# Ranking nanobody variants against HypA

The target is the hydrogenase maturation factor HypA from Frankiaceae: MHELSVTVGLVDMIAERIPAGVRVSRVRLEIGRLSGVMVEPVRFCFDLVAAGTPLDGACLEVSQPPGWGRCRRCGDEVALPDLLTPCRCGSHEIDLTGGEQVRITAVEVVDGPTNGPTAGPGGGRLAGRGQEVS

The starting binder is a nanobody: ELQLVESGGGLVQAGGSLTVSCAASGSTSDILFMGWSRQAPGKERELVAEILFDVTSRYADTVKGRFTISRDNAKNTLYLQMNSLKPEDTAMYYCAALVFNLLGGEFYEYWGQGTQVTVSG

Here is the predicted structure of the unmutated complex.
Amino acid sequence: MHELSVTVGLVDMIAERIPAGVRVSRVRLEIGRLSGVMVEPVRFCFDLVAAGTPLDGACLEVSQPPGWGRCRRCGDEVALPDLLTPCRCGSHEIDLTGGEQVRITAVEVVDGPTNGPTAGPGGGRLAGRGQEVS
Amino acid sequence: ELQLVESGGGLVQAGGSLTVSCAASGSTSDILFMGWSRQAPGKERELVAEILFDVTSRYADTVKGRFTISRDNAKNTLYLQMNSLKPEDTAMYYCAALVFNLLGGEFYEYWGQGTQVTVSG
């Protein structure tokens, strides 16, 4: 459910804004270990949602940066395998400093007849609609 | 927080060329699309050009072949090279960045303050 929402959002945004005749070959996605988003459901949903779009058959590369926080009591920076892990000092008062992000870090495209600045794009996005999933 | 600052606008004669630039600072690693829009007096803002990261771009029909968008990711700077300028290109040119919150399924649009381009003749 959460993973479906992530994949629908990712595919729709890219498909709506990518030039006609351009296809996506690879998407790099960063899913922080503290995000609560599970990688394998995202991969499964991505394959289903991308079908019939310019992202059809694209490789989804996922990285999972670790969780990090800073303890308010002792000031230590701590590795956090989950949000319930206390600092070594025993405190649960930890300010998160990393690991919650879910973001697109790169997209790779395959040239169509109108890809790239030197080739000049063949057209803009149609008024009132993006590229549609078919 | 993401900030966008345009520069390079000015007065240019018809047929001339001008490059406008947009410096991005702050949370720049989350930017997926960057682009240029323009607004002439009495008209609605319109998309001029847009680029996905630095890999593929699209243009409004009215500027194709004359304008080139490019992005220097190392400098976090977006450029618009405008050639063969016409009086109809006179407008305030705005830099925009699109950040997508994957967890919420929401778009966040960030806009600069604009830079004026005036084409005389």
């Amino acid at each position: 459910m959460h993973e479906l929402s992530v994949t629908v959002g990712l595919v729709d945004m890219i498909a709506e804004r990518i030039p006609a005749g351009v296809r996506v070959s690879r998407v790099r996605l960063e899913i922080g270990r503290l995000s609560g988003v599970m990688v394998e459901p995202v991969r499964f949903c991505f394959d289903l949602v991308a079908a019939g779009t310019p992202l059809d058959g694209a490789c989804l590369e996922v990285s999972q940066p670790p969780g990090w926080g800073r303890c308010r009591r002792c000031g230590d920076e701590v590795a956090l395998p989950d949000l319930l892990t206390p600092c070594r000092c025993g405190s649960h008062e930890i300010d998160l400093t990393g690991g919650e992000q879910v973001r697109i870090t790169a997209v790779e495209v395959v040239d169509g007849p109108t890809n790239g600045p030197t080739a000049g794009p063949g057209g803009g996005r149609l008024a009132g609609r993006g590229q549609e999933v078919s | 927080e993401l900030q966008l600052v345009e520069s390079g606008g000015g007065l240019v004669q018809a047929g001339g060329s001008l490059t406008v630039s947009c410096a991005a600072s702050g949370s720049t690693s989350d930017i997926l699309f960057m682009g240029w829009s323009r607004q002439a007096p009495g008209k609605e803002r319109e998309l001029v050009a847009e680029i996905l990261f630095d890999v593929t771009s699209r243009y409004a029909d009215t500027v194709k072949g004359r304008f080139t968008i490019s992005r220097d990711n190392a400098k976090n700077t977006l450029y618009l090279q405008m050639n063969s300028l016409k009086p109809e290109d006179t407008a305030m040119y705005y830099c925009a960045a699109l950040v997508f919150n994957l967890l919420g399924g929401e778009f966040y649009e960030y806009w600069g303050q604009g830079t004026q381009v005036t084409v005389s003749g």

The site joins a HypA helix bearing Met13 and Arg17, the following loop at Pro19, and a strand running from Val102 to Val109. All three of the nanobody's binding loops, CDR1, CDR2 and CDR3, reach this largely nonpolar surface. Numbering is sequential along each chain and follows no antibody scheme.

All structures and mutation effects here come from computation, not measurement. Each candidate is built on the best design so far, called the template, and its mutations carry forward only if it ranks higher.

## Leucine 32 to isoleucine, leucine 102 to tyrosine

Against the target, the Ile32/Tyr102 candidate is predicted to perform far worse than the template. Leu32 in CDR1 lies against HypA's Met13 and Ile104, while Leu102 in CDR3 nestles among HypA's Val6, Leu10, Val102 and Arg103. The candidate has no reliable pose. Tyrosine may be too bulky for that hollow, but this pair alone cannot assign blame.

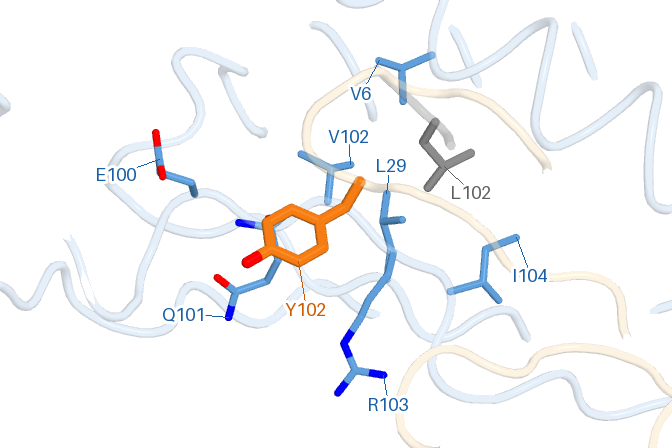
Leucine 102 to tyrosine is laid onto the template's pose near HypA's Val6, Val102 and Arg103, with the old side chain gray, the new one orange and target residues blue. Dashes in these pictures mark polar contacts in a single prediction; the text goes by what most predictions agree on, which may be fewer bonds.

## Arginine 58 to glutamine

Predicted affinity after arginine 58 to glutamine stands about level with the template's, so the mutation is not kept. Either CDR2 side chain hydrogen-bonds to the backbone of HypA's Arg17. Glutamine removes a positive charge near that arginine and rests on HypA's Pro19, and in the shifted pose the binder's Ser29 gains a hydrogen bond to HypA's Arg103. These seemingly favorable changes bring no clear benefit.

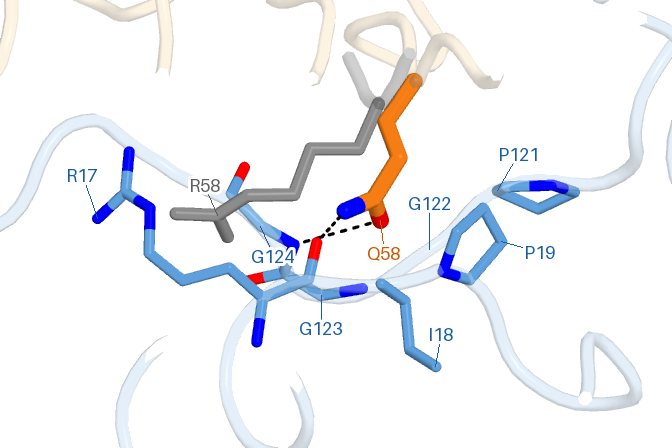
Arginine 58 to glutamine is shown beside HypA's Arg17, Ile18 and Pro19.

## Phenylalanine 53 to tryptophan

Set against the template, the Trp53 candidate is predicted to underperform it by a wide margin. Phe53 in CDR2 covers HypA's strand from Ile104 to Val107. With tryptophan the binder cannot be placed confidently, suggesting that the larger ring fits poorly there.

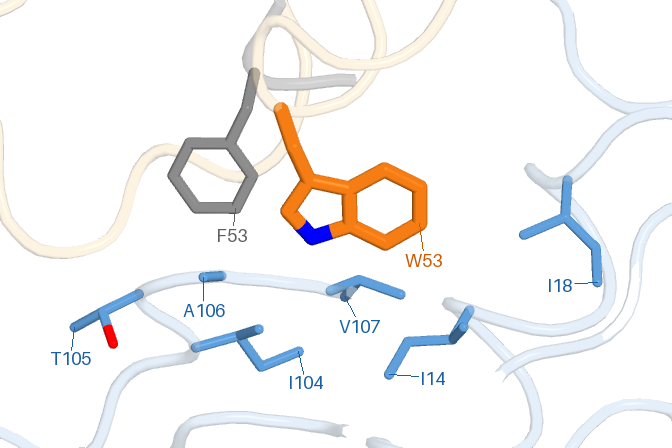
Phenylalanine 53 to tryptophan is shown with HypA's Ile104 to Val107.

## Threonine 56 to tyrosine

Threonine 56 to tyrosine in the binder is expected to weaken binding greatly. The compact CDR2 threonine sits against HypA's Pro19 and Val109. No dependable pose emerges with tyrosine, whose long aromatic side chain may crowd that spot.

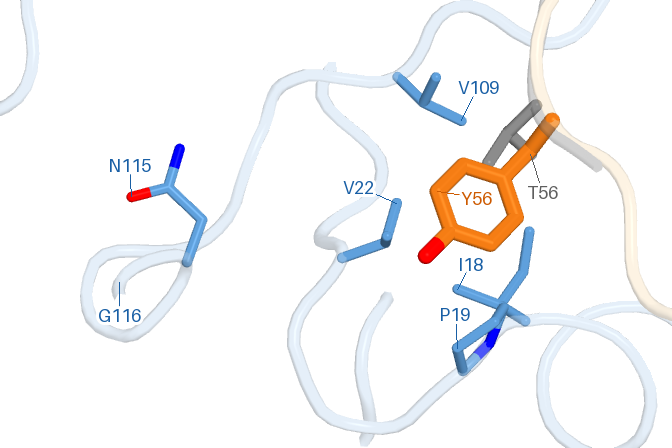
Threonine 56 to tyrosine appears near HypA's Pro19, Val22 and Val109.

## Serine 57 to tyrosine, leucine 102 to lysine

Against the target, the Tyr57/Lys102 candidate is predicted to fare far worse than the template. Ser57 in CDR2 only grazes HypA's Pro19, whereas the binder's Leu102 spans the target's helix and strand. The new pose is uncertain. Putting a charge among nonpolar side chains is a plausible cost, though the tyrosine could also contribute.

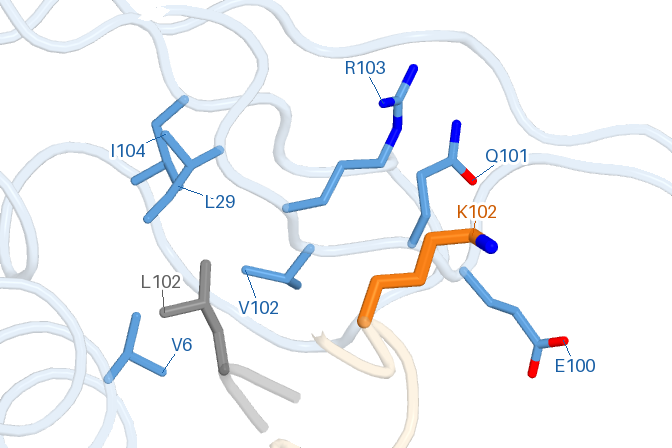
Leucine 102 to lysine is laid onto the template's pose near HypA's Val6, Val102 and Arg103.

## Glutamate 50 to glycine, leucine 103 to valine

Computed affinity with Gly50 and Val103 falls far below the template's. Glu50 in CDR2 forms a salt bridge with HypA's Arg17, and Leu103 in CDR3 leans on HypA's His2 and Val102. Glycine removes the charge and valine shortens the reach. Either could matter, and there is no trustworthy pose to inspect.

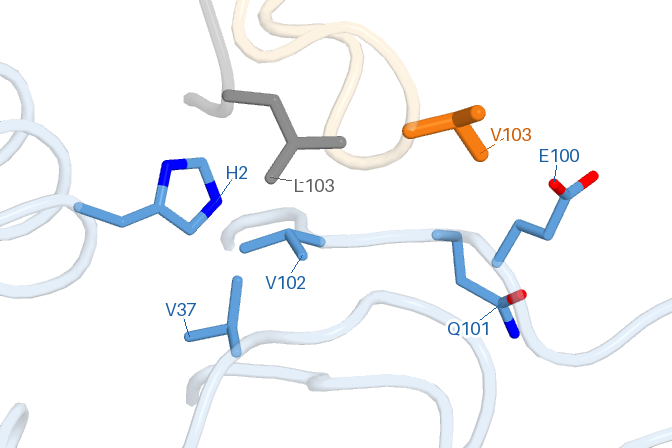
Leucine 103 to valine is laid onto the template's pose beside HypA's His2 and Val102.

## Glutamate 50 to aspartate, leucine 103 to serine

Compared with the template, the Asp50/Ser103 candidate is predicted to underperform, and its placement is again unresolved. Aspartate keeps the negative charge but may reach HypA's Arg17 less easily, while small, polar serine offers little to HypA's Val102. The retained charge might explain the milder setback, but both positions differ from the previous candidate.

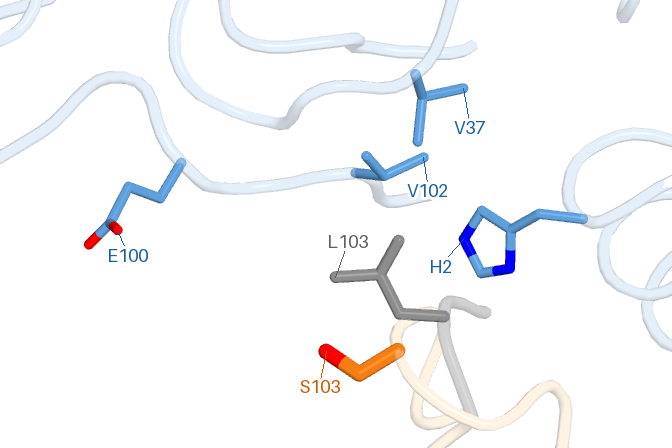
Leucine 103 to serine is shown with HypA's His2, Val37 and Val102.

## Leucine 32 to isoleucine

Leucine 32 to isoleucine alone is predicted to strengthen binding, and this candidate becomes the template. The pose shifts, and the CDR1 side chain keeps its contact with HypA's Ile104 while leaving Met13. Those contacts do not explain the gain, though isoleucine's branching near the backbone may seat the loop better. The result also implicates Tyr102 in the first candidate's decline.

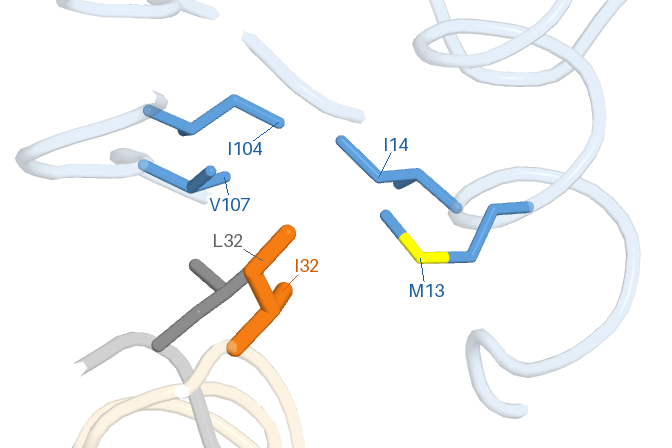
Leucine 32 to isoleucine appears among HypA's Met13, Ile14, Ile104 and Val107.

## Glutamate 106 to tyrosine, glutamate 109 to tyrosine

Against the target, the Tyr106/Tyr109 candidate is predicted to perform far worse than the template. Neither CDR3 glutamate has a consistent partner on HypA, and the candidate lacks a convincing pose, so contacts offer no explanation. Losing negative charge near an arginine-rich site is one possibility.

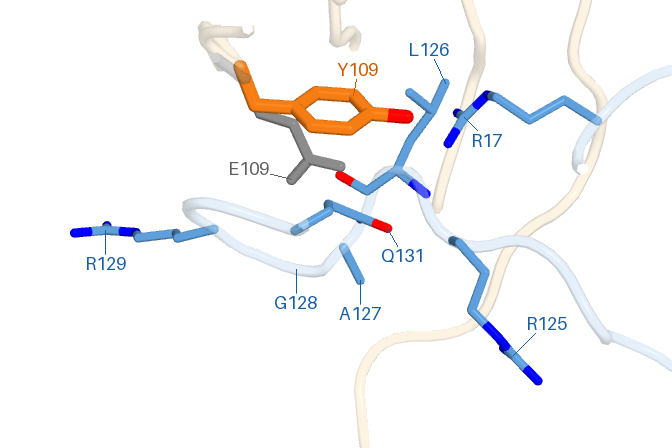
Glutamate 109 to tyrosine is laid onto the template's pose near HypA's Arg17 and Arg125 to Arg129.

## Phenylalanine 100 to tyrosine

Modelled affinity after phenylalanine 100 to tyrosine is roughly unchanged, and the template stays. Phe100 in CDR3 now rests on HypA's Gly9. Tyrosine also reaches HypA's Met13, but as the pose shifts the binder's Leu98 loses that same partner, so the changes may cancel.

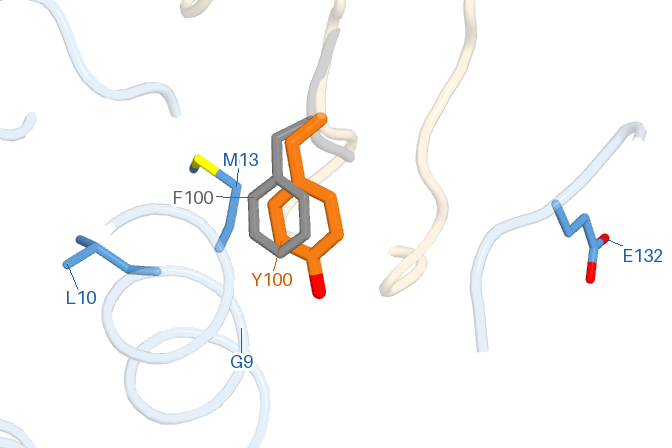
Phenylalanine 100 to tyrosine is shown with HypA's Gly9, Leu10 and Met13.

## Threonine 56 to arginine, arginine 58 to asparagine

Set against the template, the Arg56/Asn58 candidate is predicted to trail it badly. In CDR2, Thr56 meets HypA's Pro19 and Val109, and Arg58 lies against HypA's Arg17 despite their like charges. The candidate cannot be positioned reliably. Arginine, like tyrosine, may be too large for position 56, although the asparagine's share is unknown.

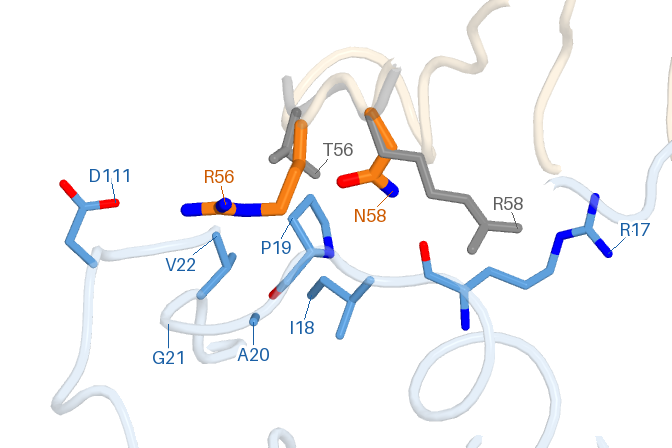
Threonine 56 to arginine and arginine 58 to asparagine are laid onto the template's pose near HypA's Arg17, Pro19 and Val22.

## Leucine 98 to glycine, glycine 105 to lysine

Gly98 and Lys105 together in CDR3 are expected to weaken binding. Leu98 presses on HypA's Met13 and Arg17, contacts that glycine gives up, while position 105 has no lasting partner before or after. As the pose moves, the binder's Thr56 loses HypA's Val109 and its Arg58 stops resting on HypA's Arg17. The missing leucine is the likelier cause, though it is not tested alone.

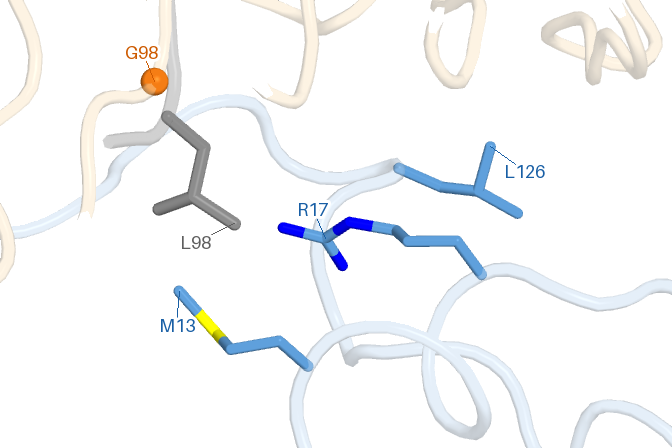
Leucine 98 to glycine appears beside HypA's Met13, Arg17 and Leu126.

## Arginine 58 to glutamine, phenylalanine 107 to glutamate

Against the target, the Gln58/Glu107 candidate is predicted to perform better than the template, and both mutations carry forward. In a shifted pose, Gln58 hydrogen-bonds to the backbone of HypA's Arg17 and rests on its Pro19, without arginine's like charge. Position 107 in CDR3 goes from no stable contact to brushing HypA's Met13, which the binder's Leu98 releases. Glutamine was neutral in the starting design, hinting that the glutamate or the combination matters.

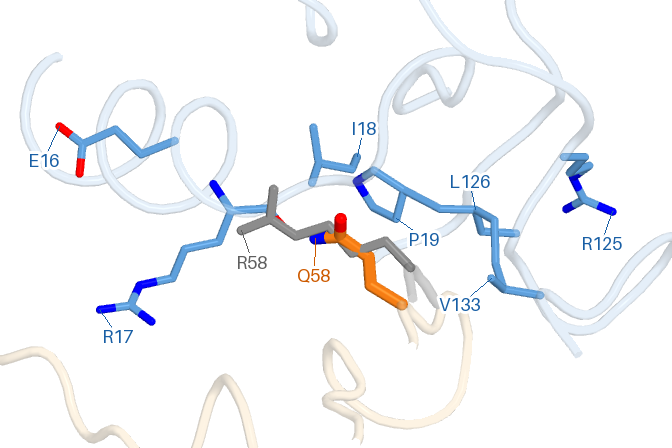
Arginine 58 to glutamine is shown near HypA's Glu16, Arg17 and Pro19.

## Valine 99 to threonine, phenylalanine 100 to methionine

Predicted affinity with Thr99 and Met100 stands above the template's, and both CDR3 mutations are kept. Methionine preserves the contacts that Phe100 has in this template with HypA's Gly9 and Met13. Thr99 skims that same Met13, where valine had no regular contact, and the binder's Leu98 and Glu107 now settle against it too. A flexible side chain may let the loop fit the helix more closely, but neither mutation earns the credit alone.

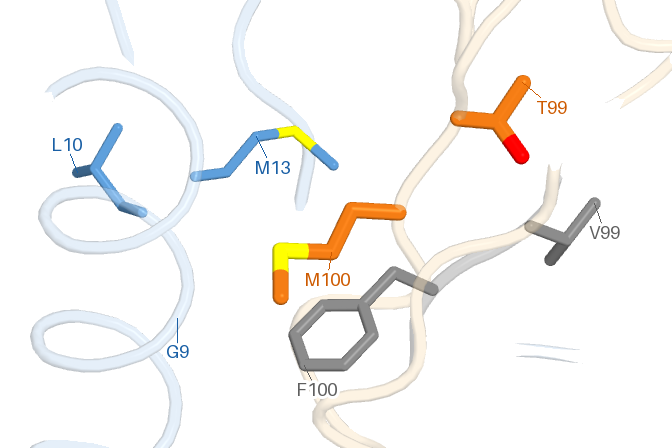
Valine 99 to threonine and phenylalanine 100 to methionine appear with HypA's Gly9, Leu10 and Met13.

## Serine 57 to glycine, tyrosine 108 to arginine

Compared with the template, the Gly57/Arg108 candidate is predicted to underperform severely. Position 57 loses its light touch on HypA's Pro19, position 108 in CDR3 loses HypA's Gln131, and the binder's Thr56 slips off HypA's Val109. Glycine may loosen CDR2, and arginine may be unwelcome near the arginines of the target's tail.

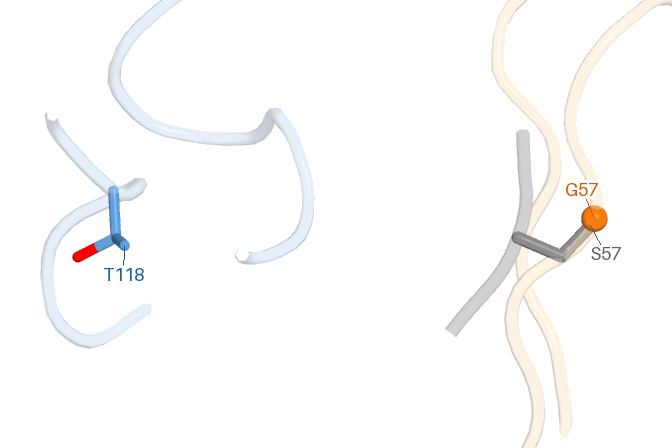
Serine 57 to glycine is shown with HypA's Thr118.

## Phenylalanine 53 to tryptophan, tyrosine 59 to phenylalanine

Trp53 and Phe59 together in CDR2 are predicted to weaken binding sharply. Tyr59 has no persistent target contact, while Phe53 still lies along HypA's strand. No credible pose emerges, as with tryptophan alone, making the larger ring the main suspect.

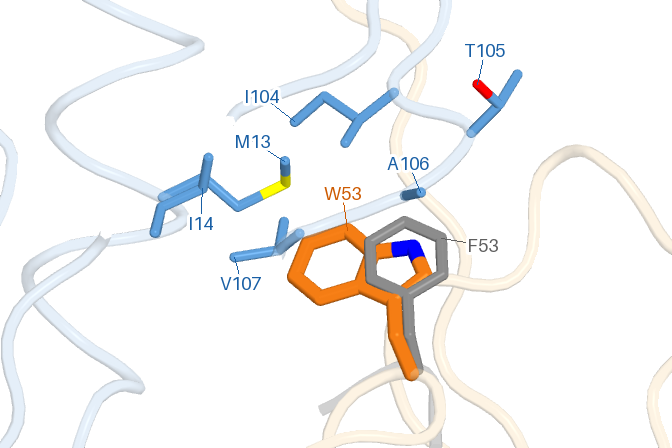
Phenylalanine 53 to tryptophan appears near HypA's Met13, Ile14 and Ile104 to Val107.

## Glutamate 107 to phenylalanine

Against the target, the candidate restoring Phe107 is predicted to perform worse than the template. Glu107 lies against HypA's Met13 and hydrogen-bonds to the backbone of its Arg129. Phenylalanine touches that arginine, but its ring cannot make the bond. This single reversal supports a contribution from the glutamate itself.

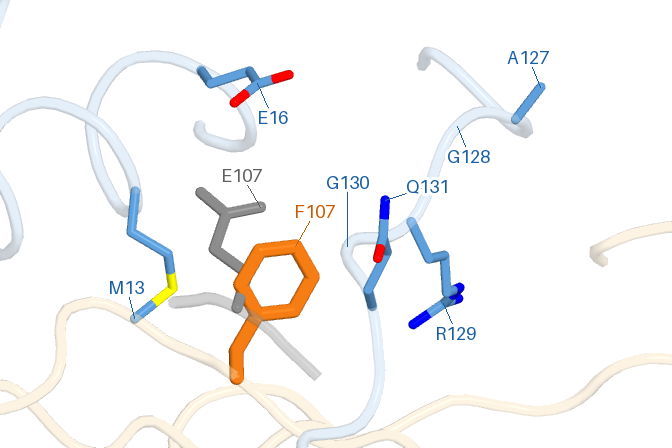
Glutamate 107 to phenylalanine is shown beside HypA's Met13 and Arg129.

## Phenylalanine 53 to leucine, leucine 103 to tryptophan

Computed affinity with Leu53 and Trp103 stands below the template's. Leu53 keeps HypA's Ala106 and Val107 but loses Ile104 and Thr105, while Trp103 trades HypA's Val102 for a glancing contact with its His2. The pose shifts: the binder's Met100 moves from the target's helix to its strand, Leu98 leaves HypA's Arg17, and Ile32 gains HypA's Ile14. The new contacts apparently do not repay the losses.

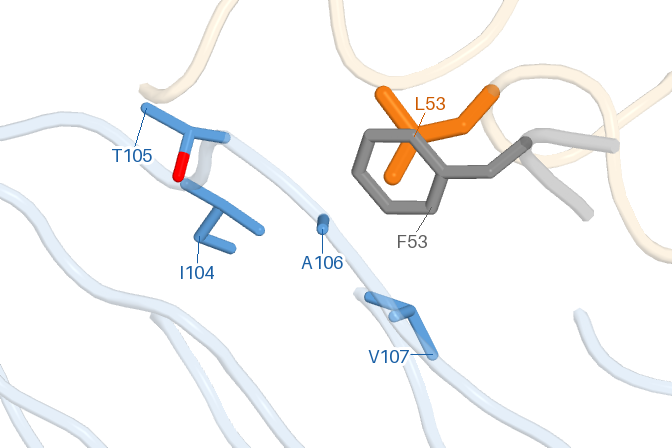
Phenylalanine 53 to leucine is shown along HypA's Ile104 to Val107.

## The final design

The best design overall is the template that gained Thr99 and Met100: ELQLVESGGGLVQAGGSLTVSCAASGSTSDIIFMGWSRQAPGKERELVAEILFDVTSQYADTVKGRFTISRDNAKNTLYLQMNSLKPEDTAMYYCAALTMNLLGGEEYEYWGQGTQVTVSG

It carries leucine 32 to isoleucine, arginine 58 to glutamine, valine 99 to threonine, phenylalanine 100 to methionine and phenylalanine 107 to glutamate. It ranks far above the start, with a moderately confident predicted interface.

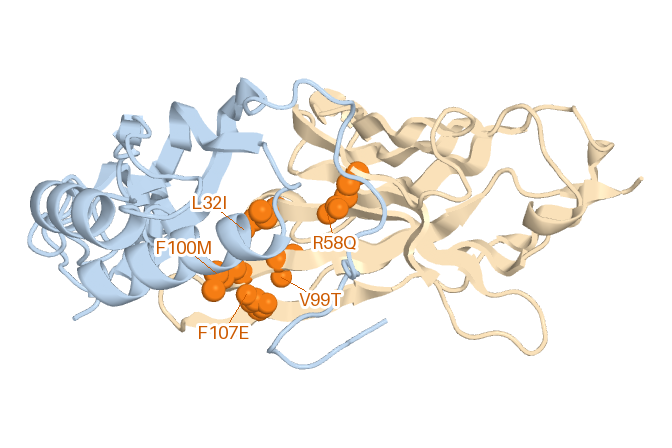
The final complex shows HypA in pale blue and the binder in pale orange, with side chains that differ from the start as orange spheres.

## What HypA wants from a binder

The predictions favor nonpolar side chains of well-matched size. Phenylalanine at binder position 53 covers the target's strand, leucine at 102 spans helix and strand, and leucine at 103 meets HypA's Val102. The binder's Ile32, Phe33, Leu98 and Met100 surround HypA's Met13, while compact Thr56 fits against HypA's Pro19, Val22 and Val109.

Around this core, the favored design is acidic or neutral. Its Asp30 pairs with HypA's Arg103, and its Gln58 and Glu107 hydrogen-bond to target backbone. Its Tyr108 and Glu109 meet HypA's glycine-rich tail, although that segment is probably mobile and its contacts deserve caution.

The predictions most clearly disfavor tryptophan at binder position 53, tyrosine at 56 and a return to phenylalanine at 107. Paired mutations also caution against bulky or charged residues at 102, replacing Leu103 or Glu50, glycine at 57 or 98, and adding positive charge or removing acidic residues near this arginine-rich site.